# Editing a nanobody against CutA

The target was the divalent-cation tolerance protein CutA from Alphaproteobacteria.

Target sequence: MTEALRLLYVTTADAEEARSIGRAAVEAGLAACANVLPAMTSIYRWQGAVEEAGEAVLILKTRAALVAAATDLIRERHSYDLPCVVALPIVGGNRGFLDWIVAETGPRDAR

Starting nanobody, numbered sequentially rather than by an antibody scheme: QVQLQESGGGLVQAGGSLRLSCTTSGLGFGRYVISWFRQAPGEEREFVGAIGVYTGKTDYADSVKGRFTISRDNAKNTFYLQMNSLKTEDTAVYYCAAGLKRYRGDPEKMLYWGQGTQVTVSS

Backbone model:
């Protein structure tokens, strides 16, 4: 039985924010791991103009069932009014690694 | 460069209404809230309320809930503080400020400030 898996693609103001959110998601069992890409350039249209901003990227690897809870955690901790949080399907890959994502996600003991 | 400017202050009788405006430029997409603060003579700046620049989600201090409403224009360049049922204790200099959502109620964490506009509520 194959569990549906997702990458969550998240942009943040800087690498420190990405690391903070990623750590929280992993500690909560809402992602198996977090990757932080410390610099990227966003290009977007806002109020009639094309603008650029320097940002960081956070990628989480998790189960489809946990995307909603992970998104809620990200929104609560994120510095932005409207943060980018989007899910992409993991359509296949190294089965041992995919099995590891399942094994490392889910609610931690609620004692 | 982020700039904010308040307008609309003045003298109003208790029980009256007044609308303040905060005109902004340079905020960028998706990042900031606009917070309103007020400061009476000899007091610290007090959080009044905030609005998400893009989302329009609002939050209010208990002291003004039900009397004050924050809104924005369609272009998300101008933000309004509608003050109804005004009391003499609402007399203060009112400021708009821009900052990150998680710090919206903390004047020491605001990134950009307007110059302030005086509101005086007479009995």
């Amino acid at each position: 039985m194959t569990e549906a898996l997702r990458l969550l693609y998240v942009t943040t103001a800087d690498a420190e924010e990405a690391r903070s959110i990623g750590r929280a998601a992993v500690e909560a069992g809402l992602a198996a791991c977090a990757n932080v890409l410390p610099a990227m350039t966003s290009i977007y249209r806002w109020q009639g103009a094309v603008e650029e901003a320097g940002e960081a990227v956070l990628i989480l690897k998790t189960r489809a069932a946990l995307v909603a809870a992970a998104t809620d955690l990200i929104r609560e901790r994120h510095s932005y009014d409207l943060p980018c949080v989007v899910a992409l399907p993991i359509v296949g890959g190294n089965r041992g690694f995919l099995d590891w994502i399942v094994a490392e996600t889910g609610p931690r003991d609620a004692r | 460069q982020v700039q904010l400017q308040e307008s609309g202050g003045g003298l109003v009788q208790a029980g009256g209404s007044l609308r303040l405006s905060c005109t902004t430029s340079g905020l960028g997409f998706g990042r900031y809230v606009i917070s309103w603060f007020r400061q009476a003579p000899g007091e610290e700046r007090e959080f009044v309320g905030a609005i998400g620049v893009y989302t329009g989600k609002t939050d209010y201090a208990d002291s003004v809930k039900g009397r004050f409403t924050i809104s924005r224009d369609n272009a998300k360049n101008t933000f309004y503080l509608q003050m109804n049922s005004l009391k003499t204790e609402d007399t203060a200099v009112y400021y708009c400020a821009a900052g990150l959502k998680r710090y919206r109620g903390d004047p020491e964490k605001m990134l950009y400030w307007g110059q302030g506009t005086q509101v005086t509520v007479s009995s």

All structures and binding effects here were computed, and only experiments could confirm them.

## Y32R

The first edit replaced the nanobody's Y32, a CDR1 residue that only grazed the target's D81. Predicted binding was essentially unchanged, and the starting design remained the incumbent, the best design so far. Arginine made the same marginal contact, apparently too remote to exploit the aspartate's negative charge.

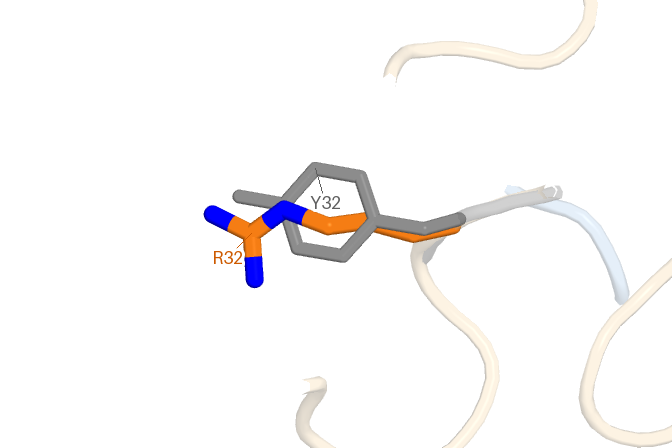
Y32R, with the old side chain gray and the new one orange; target residues, blue in these close-ups, are too distant to appear here. The close-ups each come from a single predicted structure, whose polar contacts are dashed; the discussion ignores those that don't recur across predictions.

## L100Q

In CDR3, the nanobody's L100 rested against the target's loop residue S79. With glutamine there, the design came out level in the prediction and was set aside. Q100 still met S79, while a framework hydrogen bond to the target's Q47 shifted from A75 to N74, and framework K76 left the target's W46.

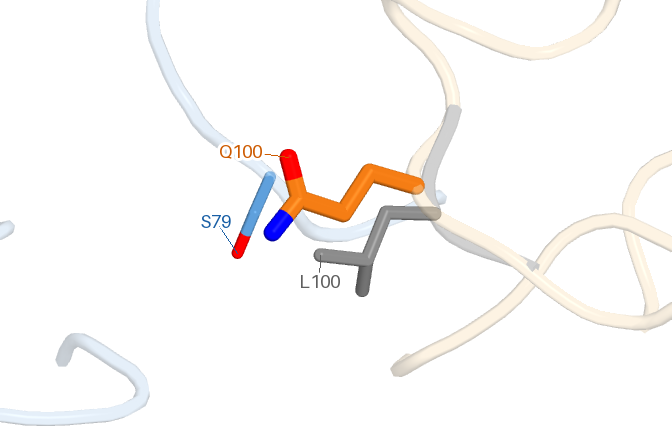
L100Q beside the target's S79.

## L100S

The same leucine, lying against the target's S79, next became serine. Again predicted binding hardly moved, and the incumbent stayed. Even this small polar residue reached S79, suggesting that leucine's hydrophobic bulk contributed little there.

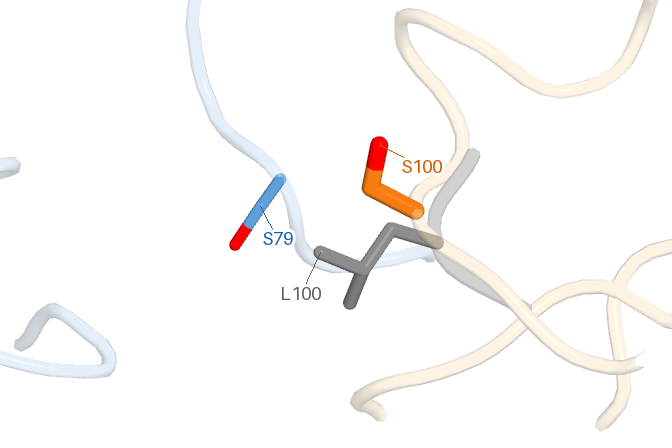
L100S with the target's S79.

## G30E

The nanobody's G30, in CDR1, formed backbone-to-backbone hydrogen bonds with the target's D81 and L82. The glutamate design was predicted to bind more weakly and was dropped. E30 touched L82 but lost those bonds, and the nanobody's F29 and K76 came away from the target's W46. A negative charge so near D81 may have pushed the loop out of register.

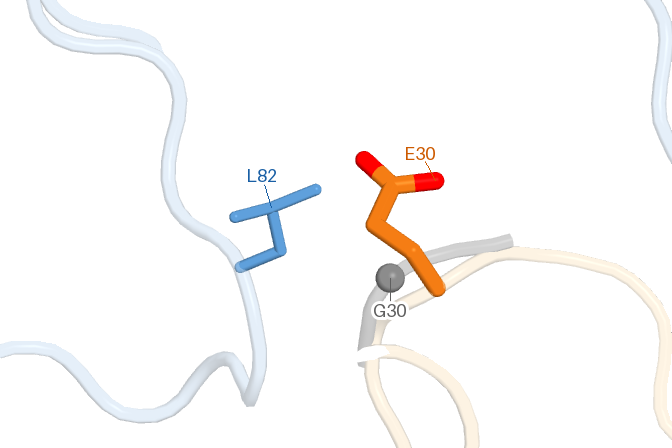
G30E against the target's L82.

## G52S

In CDR2, the nanobody's G52 lay at the fringe of the target's D81. Serine put the design far behind in the prediction, and it was discarded. No reliable binding arrangement emerged. The residues just after G52 hydrogen-bonded to D81, and their loop may have needed glycine's small size or backbone freedom.

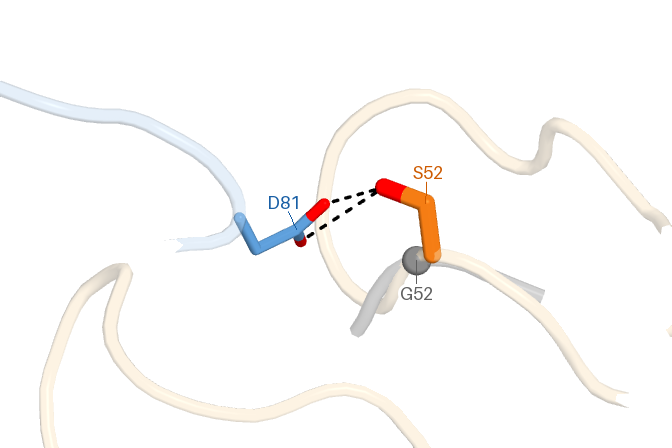
G52S near the target's D81.

## G52N

Asparagine was then tried in place of the same glycine bordering the target's D81. Predicted binding was much weaker, so glycine stayed. The complex was again too uncertain to interpret, but losses with both polar replacements suggested little tolerance for a side chain here.

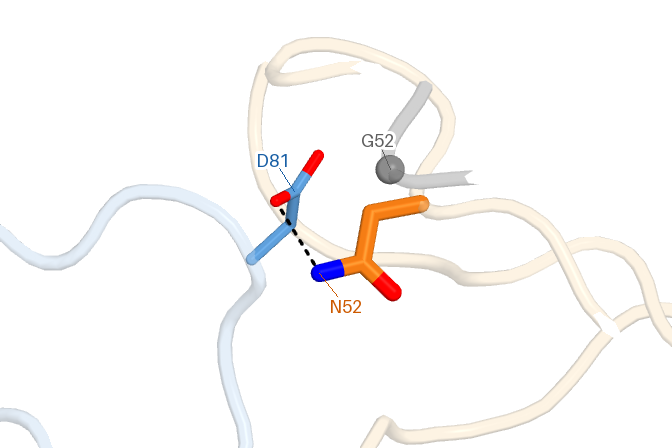
G52N near the target's D81.

## F29R, G52Q and K57A

The nanobody's F29 lay against the target's aromatic strand residues Y44 and W46, G52 skirted the target's D81, and K57 in CDR2 sat near the like charge of the target's R75. Edited together, they gave a design that fell far behind in the prediction and was rejected. It had no dependable docking position. Replacing G52 could have sufficed, so the effects of removing the ring and the lysine remained unknown.

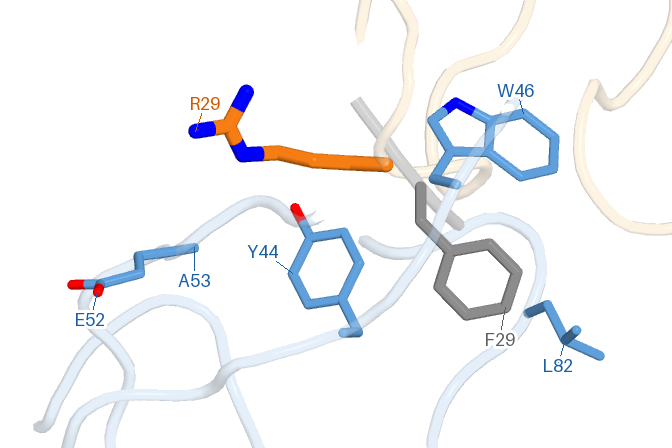
F29R laid onto the earlier design's pose, with the target's Y44, W46 and L82.

## G30N, V53Y and R102M

The nanobody's G30 bonded through its backbone to the target's D81 and L82, V53 in CDR2 did so to D81, and R102 in CDR3 touched the target's S79. The combined edits left predicted binding about the same and were not kept. N30 preserved the backbone bonds and added contact with L82, Y53 reached the target's W46, and M102 paired with the backbone of S79. However, the nanobody's K101 lost its bond to the target's Y80 backbone, so gains and losses may have cancelled.

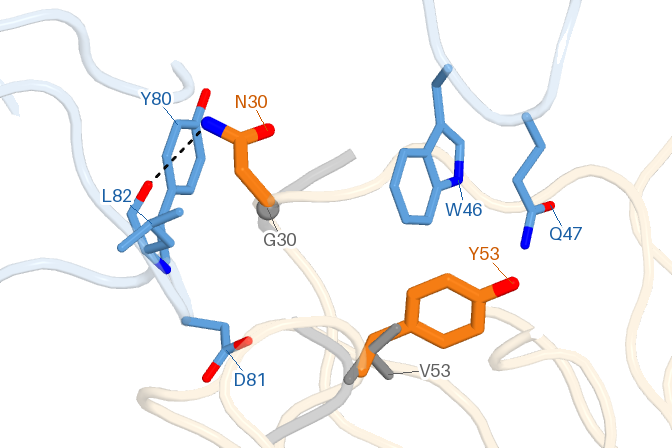
G30N and V53Y among the target's W46, Y80, D81 and L82.

## K101R

In CDR3, the nanobody's K101 hydrogen-bonded to the backbone of the target's R75, S79 and Y80 and leaned on Y80. The arginine design came out ahead in the prediction and became the incumbent. R101 kept those contacts, added bonds to the backbone of the target's E76 and H78, and touched D81. Its broad guanidinium group probably suited the carbonyl oxygens exposed where the target's helix gave way to a loop.

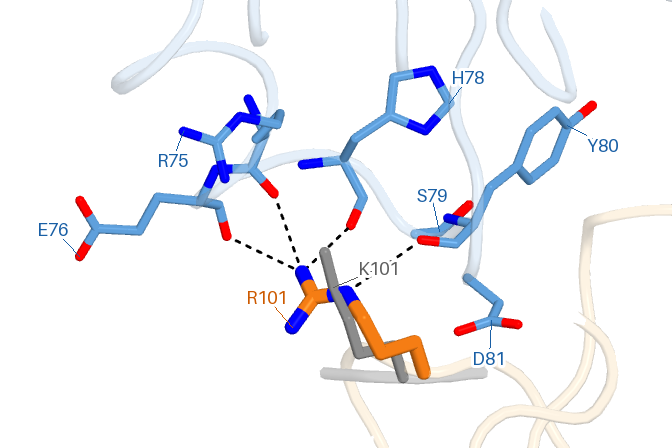
K101R alongside the target's R75, E76, H78, S79, Y80 and D81.

## G28L

The nanobody's G28, in CDR1, brushed the target's W46 and E51. With leucine, predicted binding was stronger, and the edit joined K101R in the incumbent. L28 made only glancing contact with the target's Y44 and W46, too little to explain the gain. Replacing glycine may have steadied the loop.

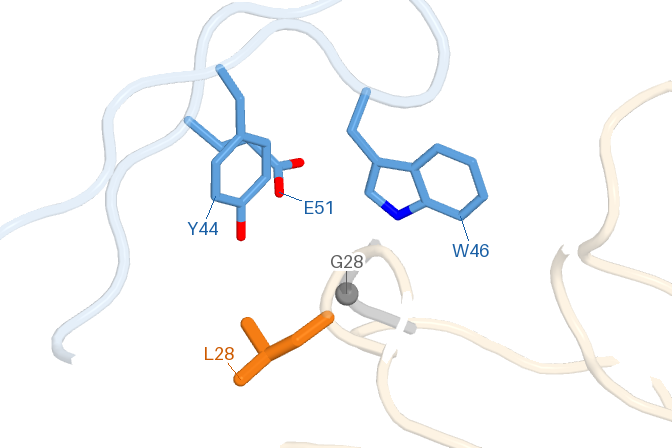
G28L near the target's Y44, W46 and E51.

## R31L, V53M and Y54L

The nanobody's R31, in CDR1, lay along the target's Y80 and hydrogen-bonded to it and to the backbone of the target's G54 and D81. In CDR2, V53 and Y54 made backbone bonds to D81, and Y54 also covered the target's W46 and L82. The edited design was predicted to bind far more weakly and was abandoned. No convincing complex formed. Losing arginine's hydrogen bonds or tyrosine's ring could have been responsible, but the edits were not separated.

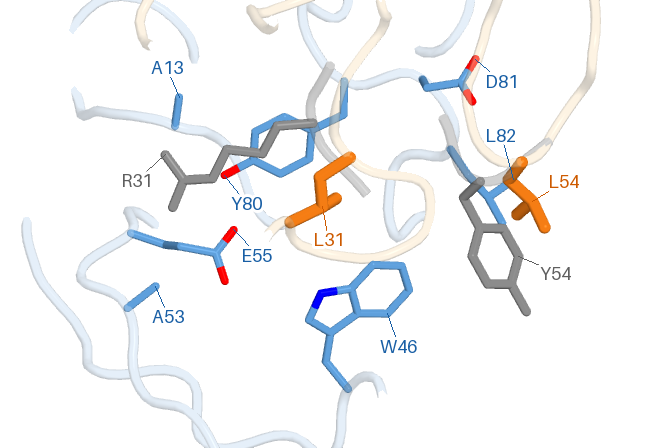
R31L and Y54L with the target's W46, E55, Y80, D81 and L82.

## L28T, R31M and P107A

The nanobody's L28 skimmed the target's Y44 and W46, R31 engaged the target's G54, Y80 and D81, and P107 in CDR3 had no lasting target contact. This design came out far behind in the prediction, leaving the incumbent in place. T28 and A107 resembled their predecessors in contacts. M31 kept the packing against Y80 and the backbone bond to D81 but lost the hydrogen bonds to G54 and Y80, making it the likeliest cause, though an unproven one.

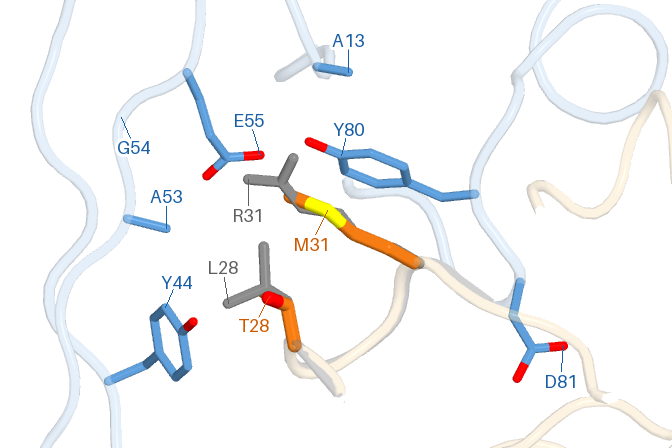
R31M and L28T with the target's Y44, G54, Y80 and D81.

## L100Y

The nanobody's L100, still resting on the target's S79, was changed to tyrosine. The design was predicted to bind more tightly and took over as incumbent. Y100 touched both S79 and the target's Y80. Its ring apparently covered surface that leucine, glutamine and serine had left unused.

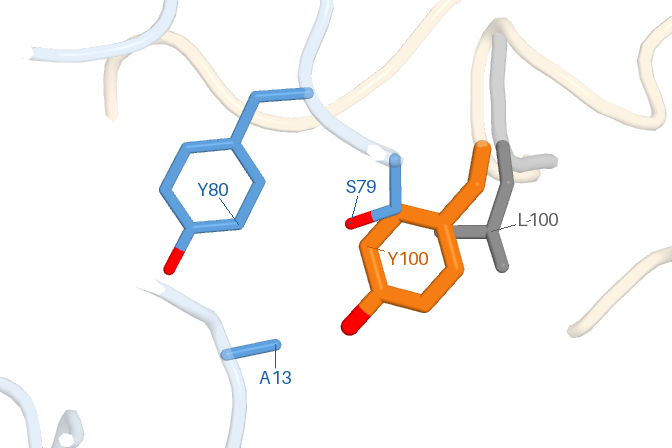
L100Y with the target's A13, S79 and Y80.

## F29N, R31E and Y54R

The nanobody's F29 and Y54 together covered the target's Y44, W46 and L82, while R31 held the target's G54, Y80 and D81. After all three were replaced, predicted binding was far weaker, and the edits were discarded. The nanobody could not be placed with any certainty. Stripping aromatic rings from a hydrophobic patch and bringing a negative charge near D81 were both plausible causes.

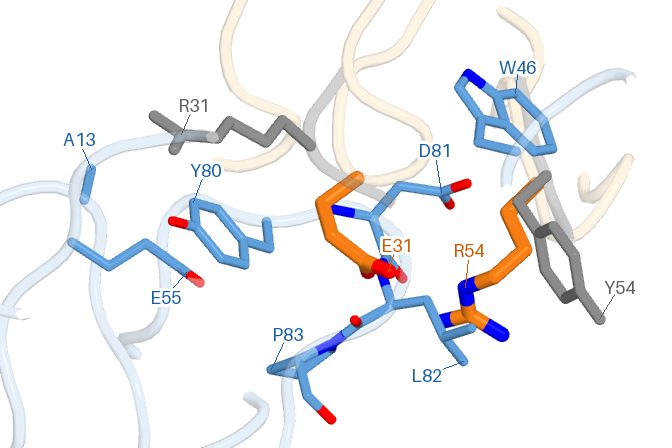
R31E and Y54R laid onto the earlier design's pose, with the target's W46, E55, Y80, D81 and L82.

## L27Q

In CDR1, the nanobody's L27 made a backbone hydrogen bond to the target's W46. Glutamine left the design far behind in the prediction, so leucine stayed. Q27 lost that bond and lay against the target's E51, while the nanobody's R31 traded its bond to the target's G54 for a salt bridge with the target's E55. Leucine may have supported the loop shape that positioned the backbone.

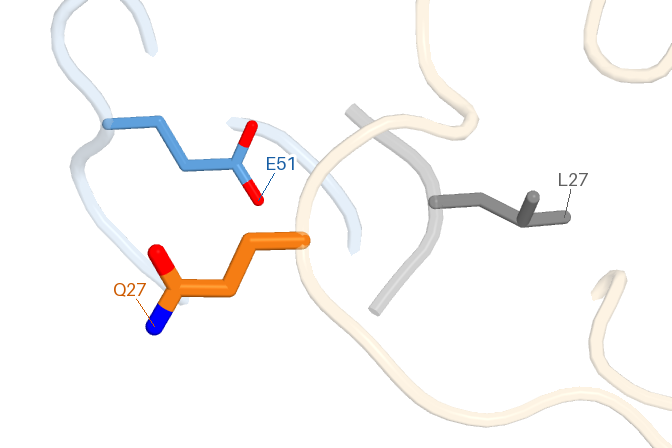
L27Q by the target's E51, with the old binder laid onto the new pose.

## L27G, R31S and G52F

The nanobody's L27 bonded to the target's W46, R31 engaged the target's G54, Y80 and D81, and G52 bordered D81. Changing them together gave much weaker predicted binding, and the incumbent stood. No trustworthy arrangement was found. Each position had figured in an earlier loss, so no single edit could be blamed.

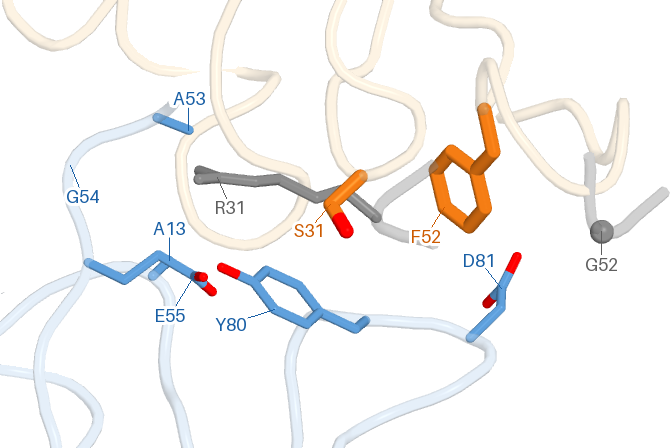
R31S and G52F with the target's G54, E55, Y80 and D81.

## G30R, V33A and P107A

The nanobody's G30 made backbone bonds to the target's D81 and L82, whereas V33 in CDR1 and P107 had no persistent target contact. The design came out ahead in the prediction, and all three edits entered the incumbent.

R30 retained the backbone bonds, lay against the target's Y80 and L82, and formed a salt bridge with the target's E55. Neither alanine made steady contact. In CDR3, Y100 reached the target's A13, and R101 exchanged its bonds to the target's R75, E76 and H78 for a salt bridge with D81. A positive charge at position 30 plausibly suited this acidic neighborhood, consistent with glutamate's loss, but the alanines may also have helped by reshaping the loops.

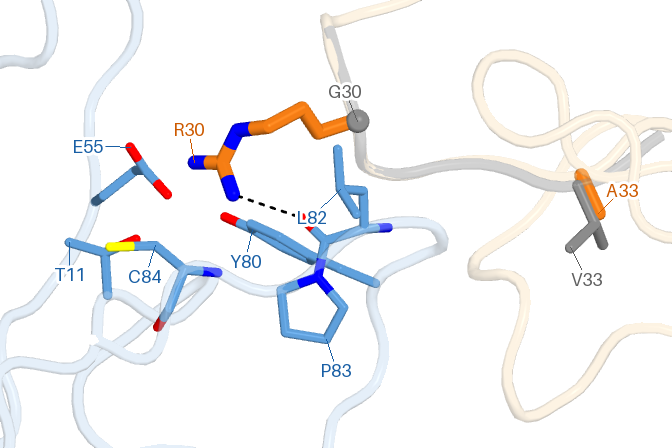
G30R and V33A with the target's E55, Y80 and L82.

## Y100L

The nanobody's Y100, now touching the target's A13, S79 and Y80, was returned to leucine. Predicted binding was weaker, and tyrosine was retained. L100 met S79 and Y80 but missed A13, supporting the inference that the ring's greater coverage mattered.

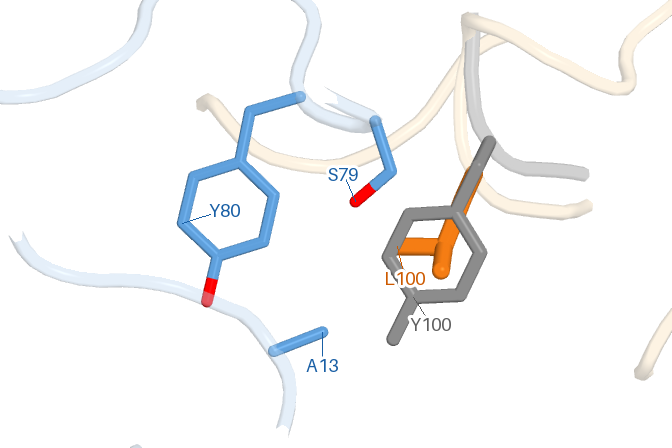
Y100L with the target's A13, S79 and Y80.

## T55F

In CDR2, the nanobody's T55 hydrogen-bonded to the target's D81 through both backbone and side chain, and nestled against D81 and L82. The phenylalanine design was predicted to bind much more weakly and was rejected. F55 kept the packing and backbone bond but had no hydroxyl to offer D81, and framework K76 lost the target's W46 and Q47. The missing bond and added bulk probably both hurt.

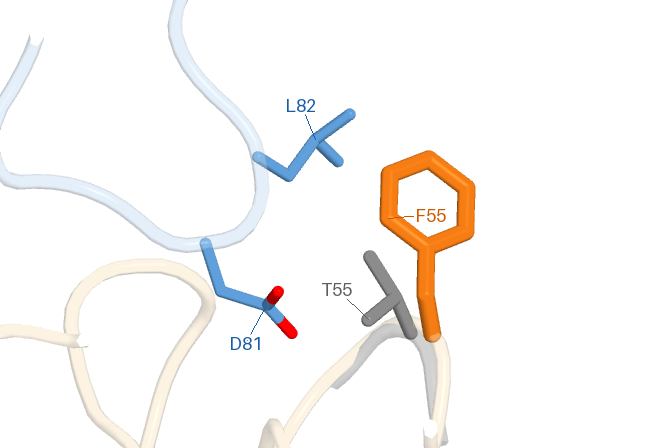
T55F against the target's D81 and L82.

## What the predictions favor

The best design carried G28L, G30R, V33A, L100Y, K101R and P107A. It came out far ahead of the start in the prediction, with a confidently modelled interface.

Final nanobody: QVQLQESGGGLVQAGGSLRLSCTTSGLLFRRYAISWFRQAPGEEREFVGAIGVYTGKTDYADSVKGRFTISRDNAKNTFYLQMNSLKTEDTAVYYCAAGYRRYRGDAEKMLYWGQGTQVTVSS

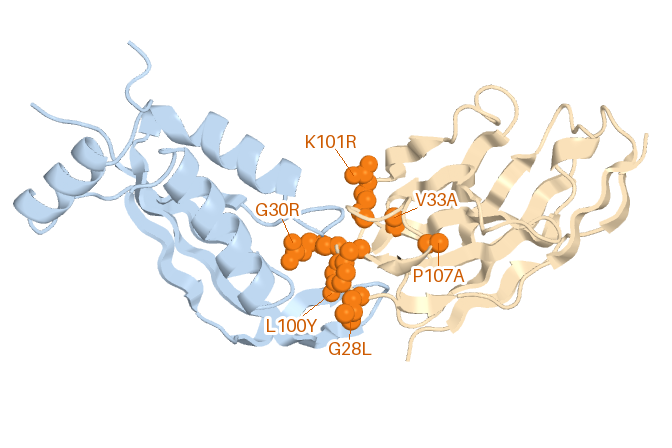
The final complex, with the target pale blue, the nanobody pale orange and side chains that differ from the start as orange spheres.

The predictions favor a binder that surrounds the target's loop from S79 to L82, especially D81, with hydrogen bonds from all three CDRs. On the nanobody, that means a small hydroxyl-bearing residue at 55, arginine at 101 and a broad aromatic ring at 100. Arginines at 30 and 31 appear to suit the region around the target's E55 and Y80, although neither was tested alone. The nanobody's aromatic F29 and Y54 cover the target's Y44, W46 and L82 in the model, and leucines are favored at 27 and 28, perhaps for loop shape.

The predictions argue against any side chain at nanobody position 52, a negative charge at 30, glutamine at 27 and a bulky nonpolar ring at 55. Every design that replaced R31 also fell far behind in the prediction, always with other edits present.